Biochemist: This site on translation initiation factor IF-3, from the Parcubacteria group, mixes greasy side chains with charged ones across a helix, strands and loops. How does a nanobody cover such a surface and make up for the water it displaces?

The target sequence is MNPKTKINHQIRAKELRVLTDTGENYGVLSLSEALAKAQELGLDLIEISPNAEPPVAKIMDYGKFQYQQSKKLKEAKSRAHVTETKSLQVKIGTSEHDLELKAKNASKWLKEGHRVKINLFLVGRSKYAEMDFKKERLGRVLTLISEEYKIAGEPVKSPKGLTIILERAAKK

The starting nanobody is DVQLVESGGGLVQPGGSLRLSCAASESFFRGRVMAWYRQGPGEQRELVAVILPSGFTLYADSVKGRFTISRDNAKNMVYLLMSNLRPEDTAVYYCNRNVNSPWGQGTQVTVSS

In silico complex, binder last:
């Protein structure tokens, strides 16, 4: 999305082809006529095609326009490589070897610029002892991760345990 | 350039208490998960306790209920209060943010009658 999208009095074109969000076409209007029409409707005049002859503007709520463009941009980025949140699971019974493997994967994902969500799950027969075990297994994997990171989300209770979110730390 | 210094170790009798301190540079400490580790004679270094920037704490089973980790974010300090010490707690204790960061000299704790 172009962050320099011009609206209302920011528009410099003398004439605009004016459309509504619902597809009504008001034809070619002067800038003053287009602004007056948008004001009449309690909406914004948004220059959506500045390179057209004449430029095209749409009358709609600017907040709605921004939301739609943000959503459209997210969809376009999903076709390309983008930052994701990768998940990994840690259970009380996870062996040291498996913890090392999971930490290695977390390190790789952080290096690639992804966020890492660590879910600590309870599998056990004692609810009180398992809270302390949850913390120990989580602490272990946090110290095994070789890539530098910072905490993006503090530990929170989840339906089956405890969740923490990591992100890549800025390198100096 | 010194990133951290451990202190507060010593000789103590079984059942005794000791408080370890870790002074870190701001750049090493700020916003990081911090931990205490220990290494006994002929053993591998092992995790003892972890503390998040928020103060959230995590403990190894062997020290749960006896040790308390804490931090002072304003002073870039981490502490380990050790109570009810046992001969098995004899080790060099290290403070660090993760296993791949530079290690300090450590501080020796000896529990013996």
């Amino acid at each position: 999305m172009n962050p320099k999208t011009k609206i209302n009095h920011q528009i410099r074109a003398k004439e605009l082809r004016v459309l509504t969000d619902t597809g009504e076409n008001y034809g070619v209007l002067s800038l003053s006529e287009a602004l007056a029409k948008a004001q009449e409707l309690g909406l914004d005049l948004i220059e959506i095609s500045p390179n057209a002859e004449p430029p095209v503007a749409k009358i709609m709520d600017y907040g709605k326009f921004q939301y739609q463009q943000s959503k459209k941009l997210k969809e376009a980025k999903s076709r390309a490589h983008v930052t994701e949140t990768k998940s990994l699971q840690v259970k009380i019974g996870t062996s040291e070897h498996d913890l090392e493997l999971k930490a290695k994967n977390a390190s790789k994902w952080l290096k690639e610029g992804h966020r890492v969500k660590i879910n600590l799950f309870l599998v056990g027969r004692s609810k009180y002892a398992e809270m302390d075990f949850k913390k120990e297994r989580l602490g272990r994997v946090l110290t095994l991760i070789s890539e530098e990171y910072k905490i993006a989300g503090e530990p929170v209770k989840s339906p089956k345990g405890l969740t923490i979110i990591l992100e890549r730390a800025a390198k100096k | 350039d010194v990133q951290l210094v451990e202190s507060g170790g010593g000789l103590v009798q079984p059942g005794g208490s000791l408080r370890l301190s870790c002074a870190a540079s701001e750049s090493f400490f700020r916003g990081r998960v911090m931990a205490w580790y220990r290494q006994g004679p002929g053993e591998q270094r092992e995790l003892v306790a972890v503390i998040l920037p928020s103060g959230f704490t995590l403990y190894a089973d062997s020290v749960k209920g006896r040790f308390t980790i804490s931090r002072d974010n304003a002073k870039n300090m981490v502490y380990l209060l050790m109570s009810n010490l046992r001969p098995e707690d004899t080790a060099v204790y290290y403070c660090n943010r993760n296993v791949n960061s530079p290690w300090g000299q450590g501080t020796q704790v000896t529990v013996s009658s």

Structural biologist: Every structure and binding effect here comes from computation, not from measurement. Numbering runs sequentially along each chain, without an antibody scheme. Residues we mention from 132 upward are the target's, and all lower numbers are the binder's. Each variant is built on and compared with the baseline, the best design so far.

Biochemist: What does Asn98Leu do in CDR3?

Structural biologist: Asn98 only grazes the target's Thr143. The variant underperforms in silico and has no reliable pose. Perhaps this position prefers a polar side chain.

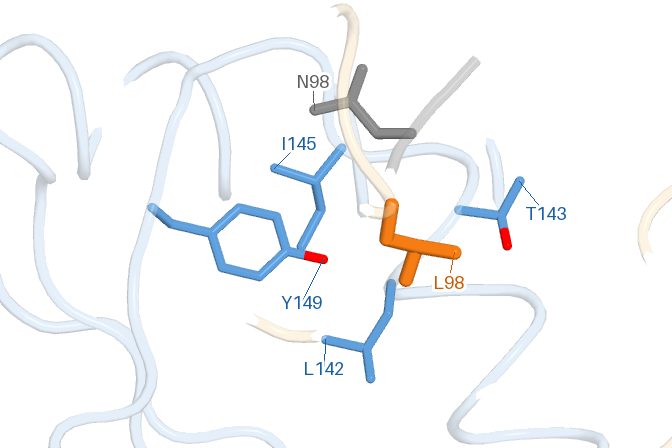
Asn98Leu near target Thr143 and Ile145, with the old side chain gray, the new one orange and target residues blue. Throughout, dashed lines are the polar contacts of just the one model drawn; some don't hold up in repeat predictions, and the text doesn't count them.

Biochemist: And Val50Gly + Phe56Tyr, in CDR2?

Structural biologist: Val50 rests against Gly139 and Thr143 on the target helix, and Phe56 against Pro155. Predicted affinity falls, and the binder's placement becomes uncertain. Glycine may leave a gap over the helix, but neither replacement is isolated.

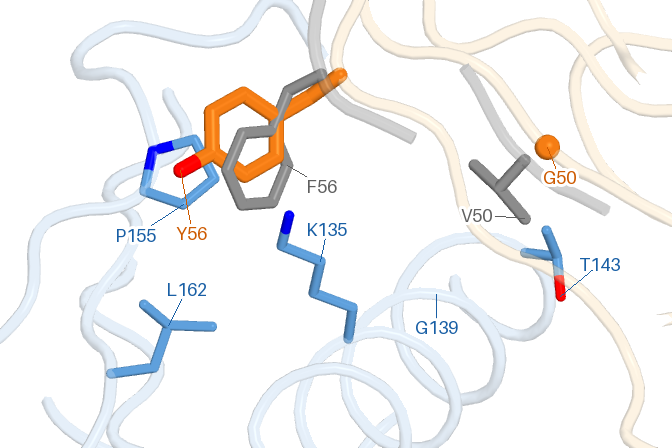
Val50Gly + Phe56Tyr with target Lys135, Gly139, Thr143 and Pro155.

Biochemist: What about Leu52Phe?

Structural biologist: Leu52, in CDR2, just reaches Leu142. The replacement is predicted to be harmful. No dependable pose emerges, so poor accommodation of the rigid ring is only a guess.

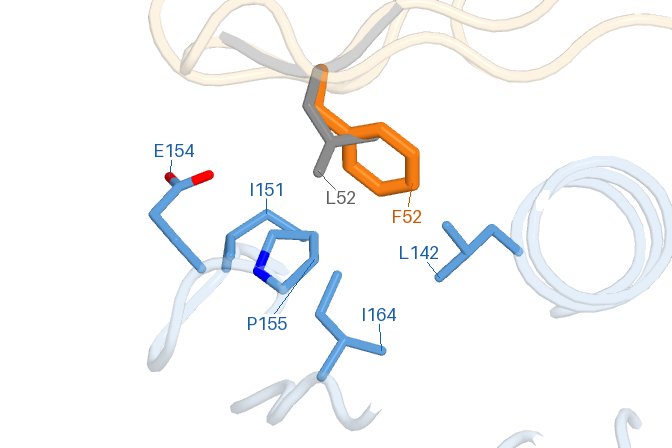
Leu52Phe, laid onto the earlier design's pose, near target Leu142, Ile151 and Pro155.

Biochemist: How does Phe56Tyr + Arg97Phe fare?

Structural biologist: Phe56 lies on Pro155, while Arg97 in CDR3 has no persistent partner. This pair underperforms in silico, leaving the starting design as the baseline. The complex is too uncertain to show which replacement is responsible.

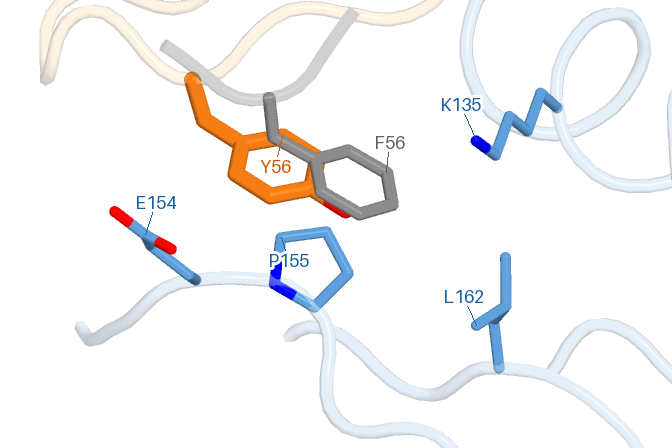
Phe56Tyr beside target Lys135, Glu154 and Pro155.

Biochemist: What happens with Leu52Ile?

Structural biologist: The leucine, again, skims Leu142. Its isomer is predicted to be harmless, but is not kept. Ile52 settles against Ile151 and Pro155, apparently trading one modest hydrophobic contact for something equivalent.

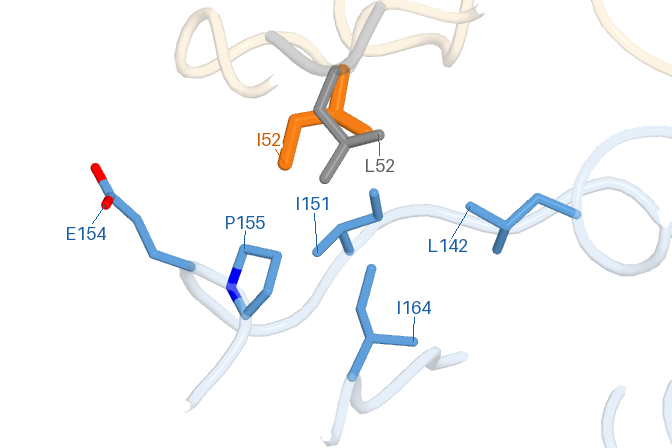
Leu52Ile among target Leu142, Ile151 and Pro155.

Biochemist: And Leu58Phe?

Structural biologist: Leu58, in CDR2, touches Leu138 on the helix. Predicted affinity rises, and Phe58 enters the baseline. The ring spreads over Lys135, Leu138, Gly139 and Leu142, and elsewhere Asn98 gains a hydrogen bond to the Ile145 backbone. Because Gly139 has no side chain, it probably leaves a shallow hollow that a flat ring covers better than leucine does.

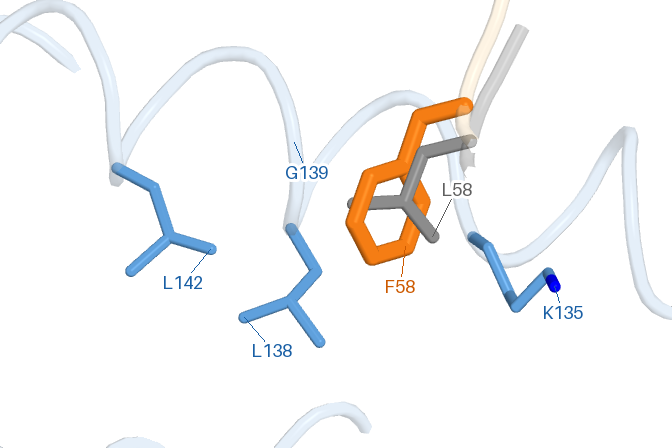
Leu58Phe with target Lys135, Leu138, Gly139 and Leu142.

Biochemist: What does Pro53Arg + Phe58Trp give?

Structural biologist: Pro53 in CDR2 brushes Ile151, and Phe58 covers that helical patch. The variant underperforms badly in silico, with no convincing pose. Tryptophan may be too large, or losing proline may loosen the loop while bringing a charge near a hydrophobic residue.

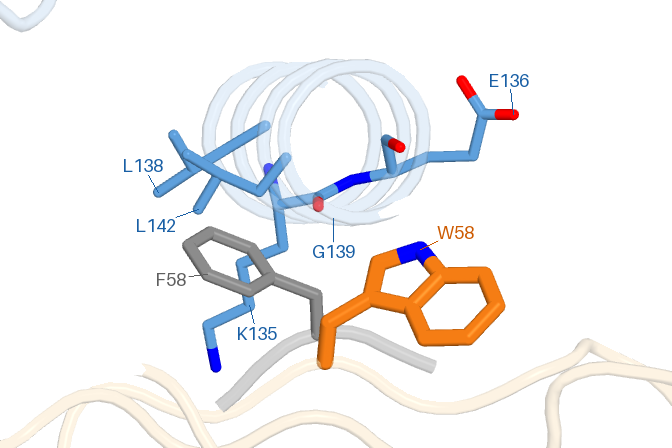
Phe58Trp with target Lys135, Leu138, Gly139 and Leu142.

Biochemist: How about Ser54Arg?

Structural biologist: Ser54 in CDR2 hydrogen-bonds to Glu154. Predicted affinity hardly moves, so serine stays. Arg54 makes only glancing contact with the glutamate, a reminder that neighbouring opposite charges need not form a salt bridge.

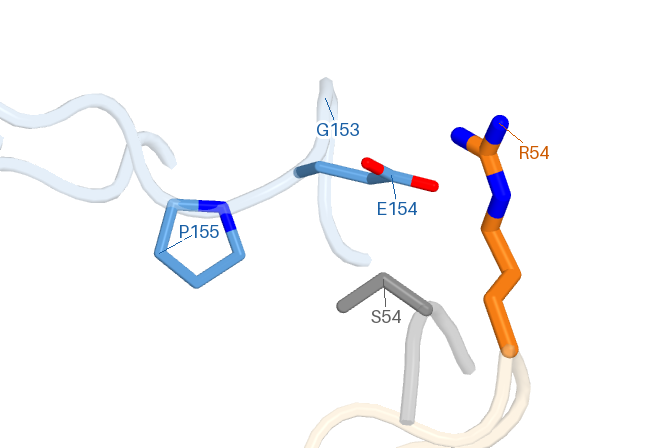
Ser54Arg near target Gly153, Glu154 and Pro155.

Biochemist: And Gly31Ala + Ser101Asn?

Structural biologist: Gly31 in CDR1 lightly touches Lys150, and Ser101 in CDR3 has no regular contact. The pair is predicted to be harmless, and the baseline stands. Neither new side chain engages the target steadily. The hydrogen bond from Ser54 to Glu154 disappears, which suggests it contributes little here.

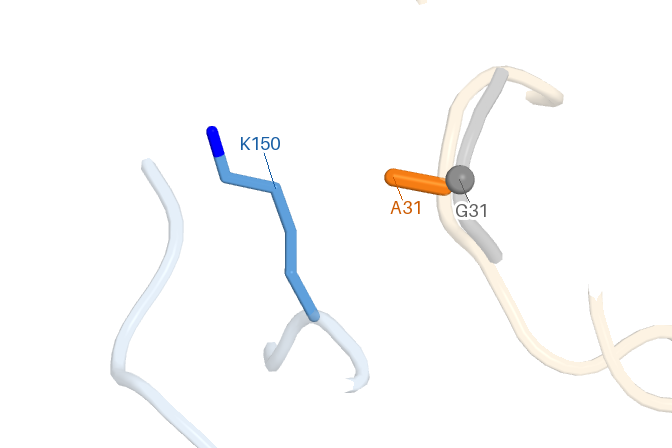
Gly31Ala beside target Lys150.

Biochemist: What comes of Val50Ile + Ser101Gly?

Structural biologist: Val50 sits on Gly139 and Thr143, while Ser101 is unengaged. Together the replacements are predicted to be harmful. Ile50 keeps the same partners and Gly101 finds none, but framework Leu47 loses its contact with Arg140. The extra carbon might nudge the helix away, although glycine could also make CDR3 floppier.

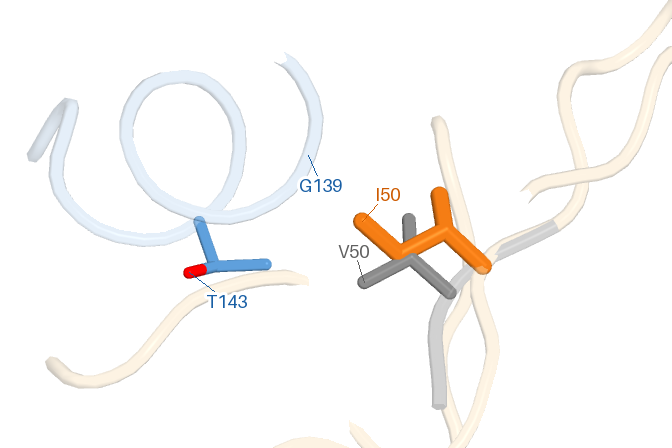
Val50Ile with target Gly139 and Thr143.

Biochemist: What about Ser54Arg + Phe56Tyr?

Structural biologist: In the baseline, Ser54 bonds to Glu154 and Phe56 leans on Pro155. This variant outperforms it in silico, and both replacements carry forward. Arg54 lies along Glu154, while Tyr56 keeps Pro155 and also reaches Lys135. Since Ser54Arg alone makes no clear difference, the tyrosine probably matters, by itself or together with arginine. Its polar tip may suit the lysine's surroundings.

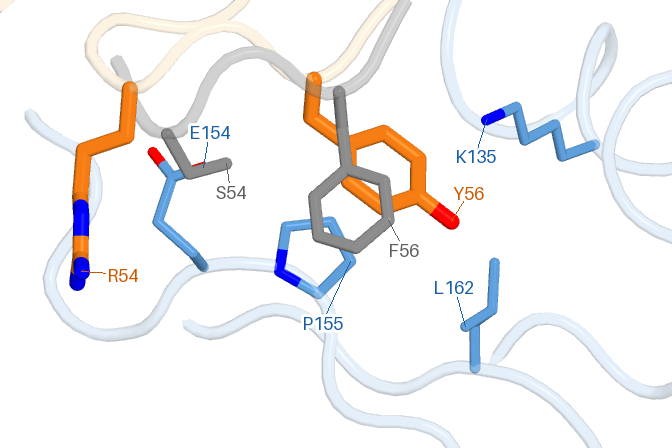
Ser54Arg + Phe56Tyr with target Lys135, Glu154 and Pro155.

Biochemist: And Ser27His + Asn100Gln?

Structural biologist: Ser27 in CDR1 has no lasting contact, and Asn100 in CDR3 touches Ser146. The result is a tie in silico, so neither is adopted. His27 remains unengaged and Gln100 still meets Ser146. Elsewhere Arg32 gains contact with Glu148, but Arg97 loses the salt bridge it now has to that residue, and Val33 and Pro53 come off Ile151. These shifts do not readily explain the tie.

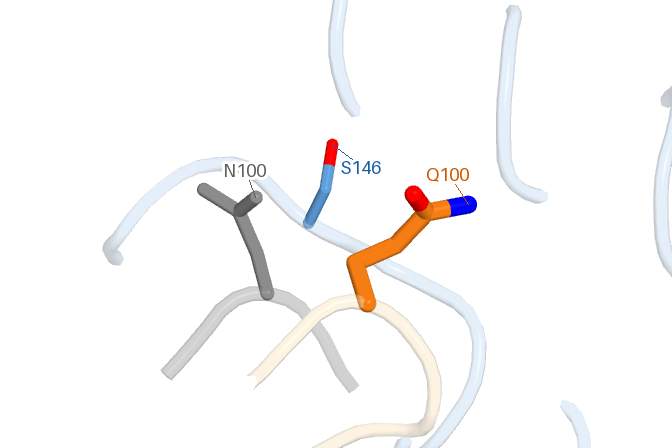
Asn100Gln beside target Ser146.

Biochemist: How does Arg97Thr + Val99Tyr do?

Structural biologist: Arg97 has that salt bridge to Glu148. Val99, also in CDR3, touches Leu144 and makes a backbone-to-backbone hydrogen bond with Thr143. Predicted affinity falls. Neither new residue holds on to the target, and Asn98 loses a hydrogen bond to the Ser146 backbone. This stretch seems to loosen, though either replacement could be the cause.

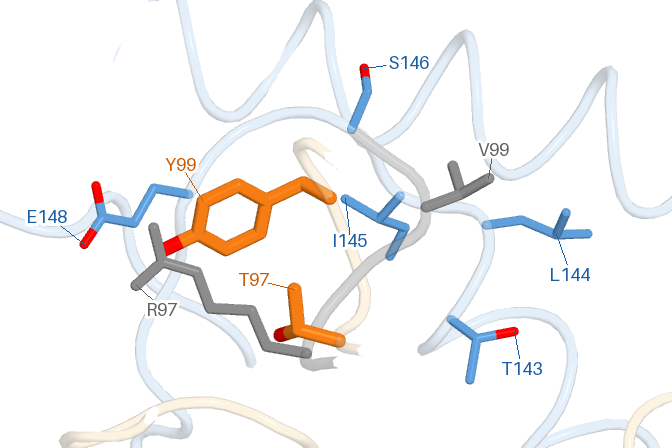
Arg97Thr + Val99Tyr with target Thr143, Leu144, Ser146 and Glu148.

Biochemist: What about Phe58Leu + Asn98Glu?

Structural biologist: Phe58 spans the patch around Gly139, and Asn98 bonds to the backbone of Ile145 and Ser146. The combination is predicted to be very harmful, and no trustworthy pose remains. It undoes the earlier gain at 58, and it plausibly also puts a negative charge near backbone carbonyls and Glu148. Their shares of the loss are unknown.

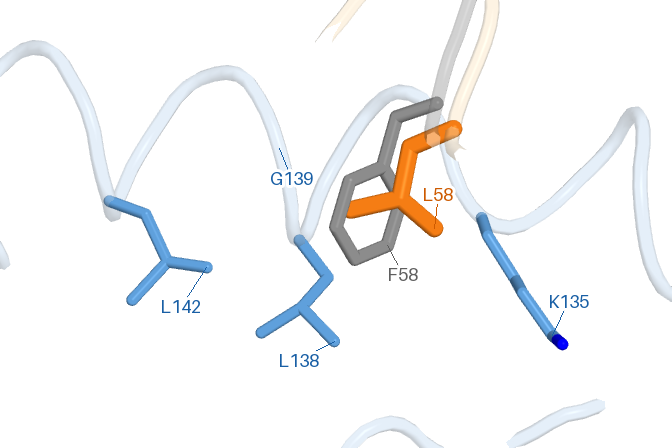
Phe58Leu with target Lys135, Leu138, Gly139 and Leu142.

Biochemist: And Leu52Thr + Asn98Lys?

Structural biologist: Leu52 now rests on Glu154 and Pro155, and Asn98 has those same backbone bonds. The pair is predicted to be helpful and joins the baseline. Thr52 hydrogen-bonds to Glu154 while still touching Pro155, and Arg54 gains a backbone hydrogen bond with Glu154. Lys98 runs along Thr143, Ser146 and Glu148, bonding to the Ser146 backbone and forming a salt bridge with Glu148. Both replacements give an acidic group a partner, so either or both may explain the gain.

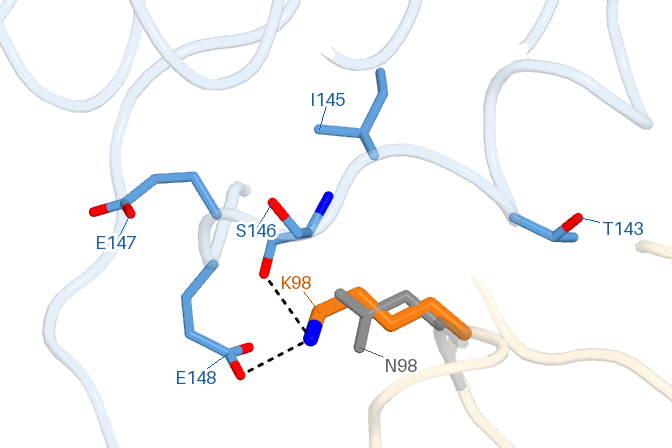
Asn98Lys with target Thr143, Ser146 and Glu148.

Biochemist: What does Gly31Ser + Asn100Ser do?

Structural biologist: Gly31 scarcely reaches Lys150 and Ile151, while Asn100 touches Ser146 and bonds to its backbone. Predicted affinity rises, and both serines are kept. Ser31 sits against Lys150, Ser100 stays on Ser146 without the hydrogen bond, and Val99 shifts its packing from Leu144 to Thr143. The loops may seat more comfortably, but the contacts give no clear explanation.

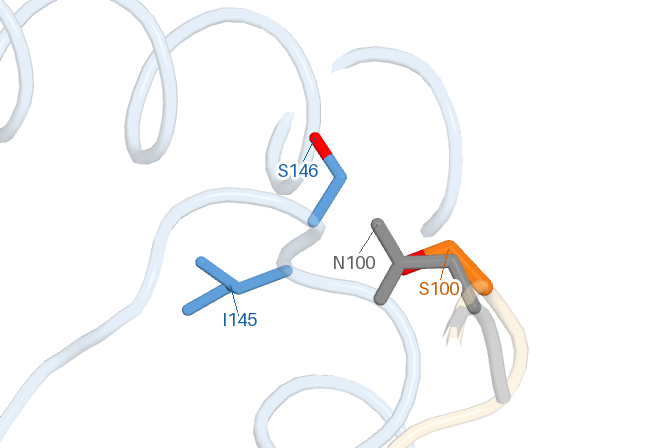
Asn100Ser near target Ile145 and Ser146.

Biochemist: How about Arg32Ser?

Structural biologist: Arg32 in CDR1 forms a salt bridge with Glu148 and a hydrogen bond to the Ala170 backbone. The variant underperforms in silico. Ser32 has no stable contact, probably because it is too short and lacks the charge. CDR2 shifts too: Thr52 takes over Ile151 from Pro53, and Arg54 loses its backbone bond with Glu154.

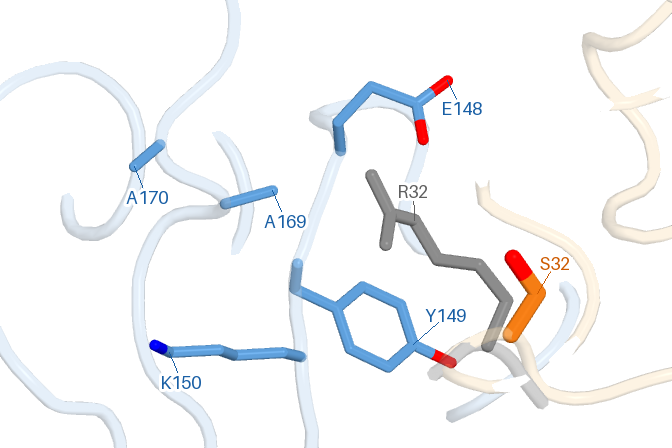
Arg32Ser with target Glu148, Lys150 and Ala170.

Biochemist: And Lys98Arg + Ser100Glu?

Structural biologist: Lys98 lies along Thr143 and Ser146 and pairs with Glu148, while Ser100 touches Ser146. Predicted affinity falls, so the baseline holds. Arg98 keeps the salt bridge and bonds to the Ile145 and Ser146 backbone, but lacks lysine's packing. Glu100 still meets Ser146, and Arg32 loses its bond to Ala170. The cost may come from lost packing or from adding an acid near an acidic loop.

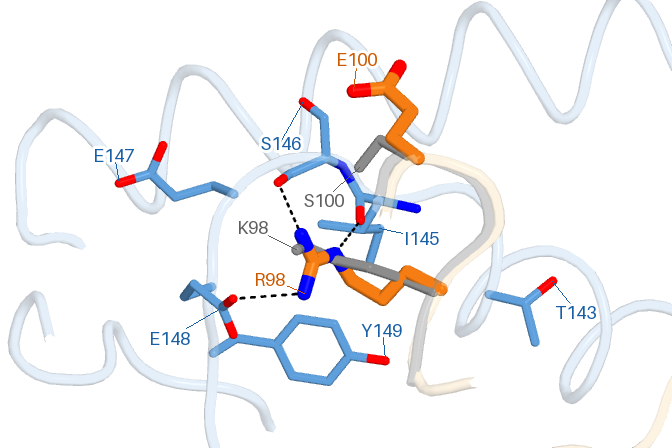
Lys98Arg + Ser100Glu with target Thr143, Ser146, Glu147 and Glu148.

Biochemist: Which design comes out best overall?

Structural biologist: The one carrying Gly31Ser + Leu52Thr + Ser54Arg + Phe56Tyr + Leu58Phe + Asn98Lys + Asn100Ser. It far outperforms the start in silico, and its interface is modelled with confidence.

Its sequence is DVQLVESGGGLVQPGGSLRLSCAASESFFRSRVMAWYRQGPGEQRELVAVITPRGYTFYADSVKGRFTISRDNAKNMVYLLMSNLRPEDTAVYYCNRKVSSPWGQGTQVTVSS

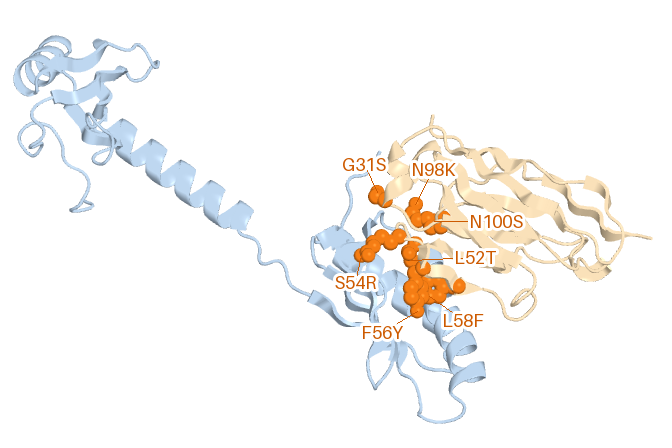
The whole final complex, with the target pale blue, the binder pale orange and side chains that differ from the start as orange spheres.

Biochemist: So what does this target want from a binder?

Structural biologist: Over the helix, the predictions favor closely fitted hydrophobic groups. Phenylalanine at 58, covering the patch around Gly139, is the one gain traced to a lone replacement. Val50 sits beside it, supported by framework Tyr37 and Leu47 on Thr143, and tyrosine at 56 links Lys135 and Pro155.

Around the acidic residues, they favor positive charges and hydrogen-bond donors. Arg32, Arg97 and Lys98 all pair with Glu148, with the most direct evidence for Arg32, while Thr52 and Arg54 meet Glu154. Val99 supplies a backbone bond to Thr143, and small serines suit 31 and 100, at least as a pair.

They disfavor phenylalanine at 52, leucine at 98 and shortening Arg32 to serine. Less certainly, because these come in pairs, they argue against resizing Val50, tryptophan at 58, replacing Pro53, Arg97 or Val99, exchanging Lys98 for arginine, and placing glutamate at 98 or 100 next to the target's acidic loop.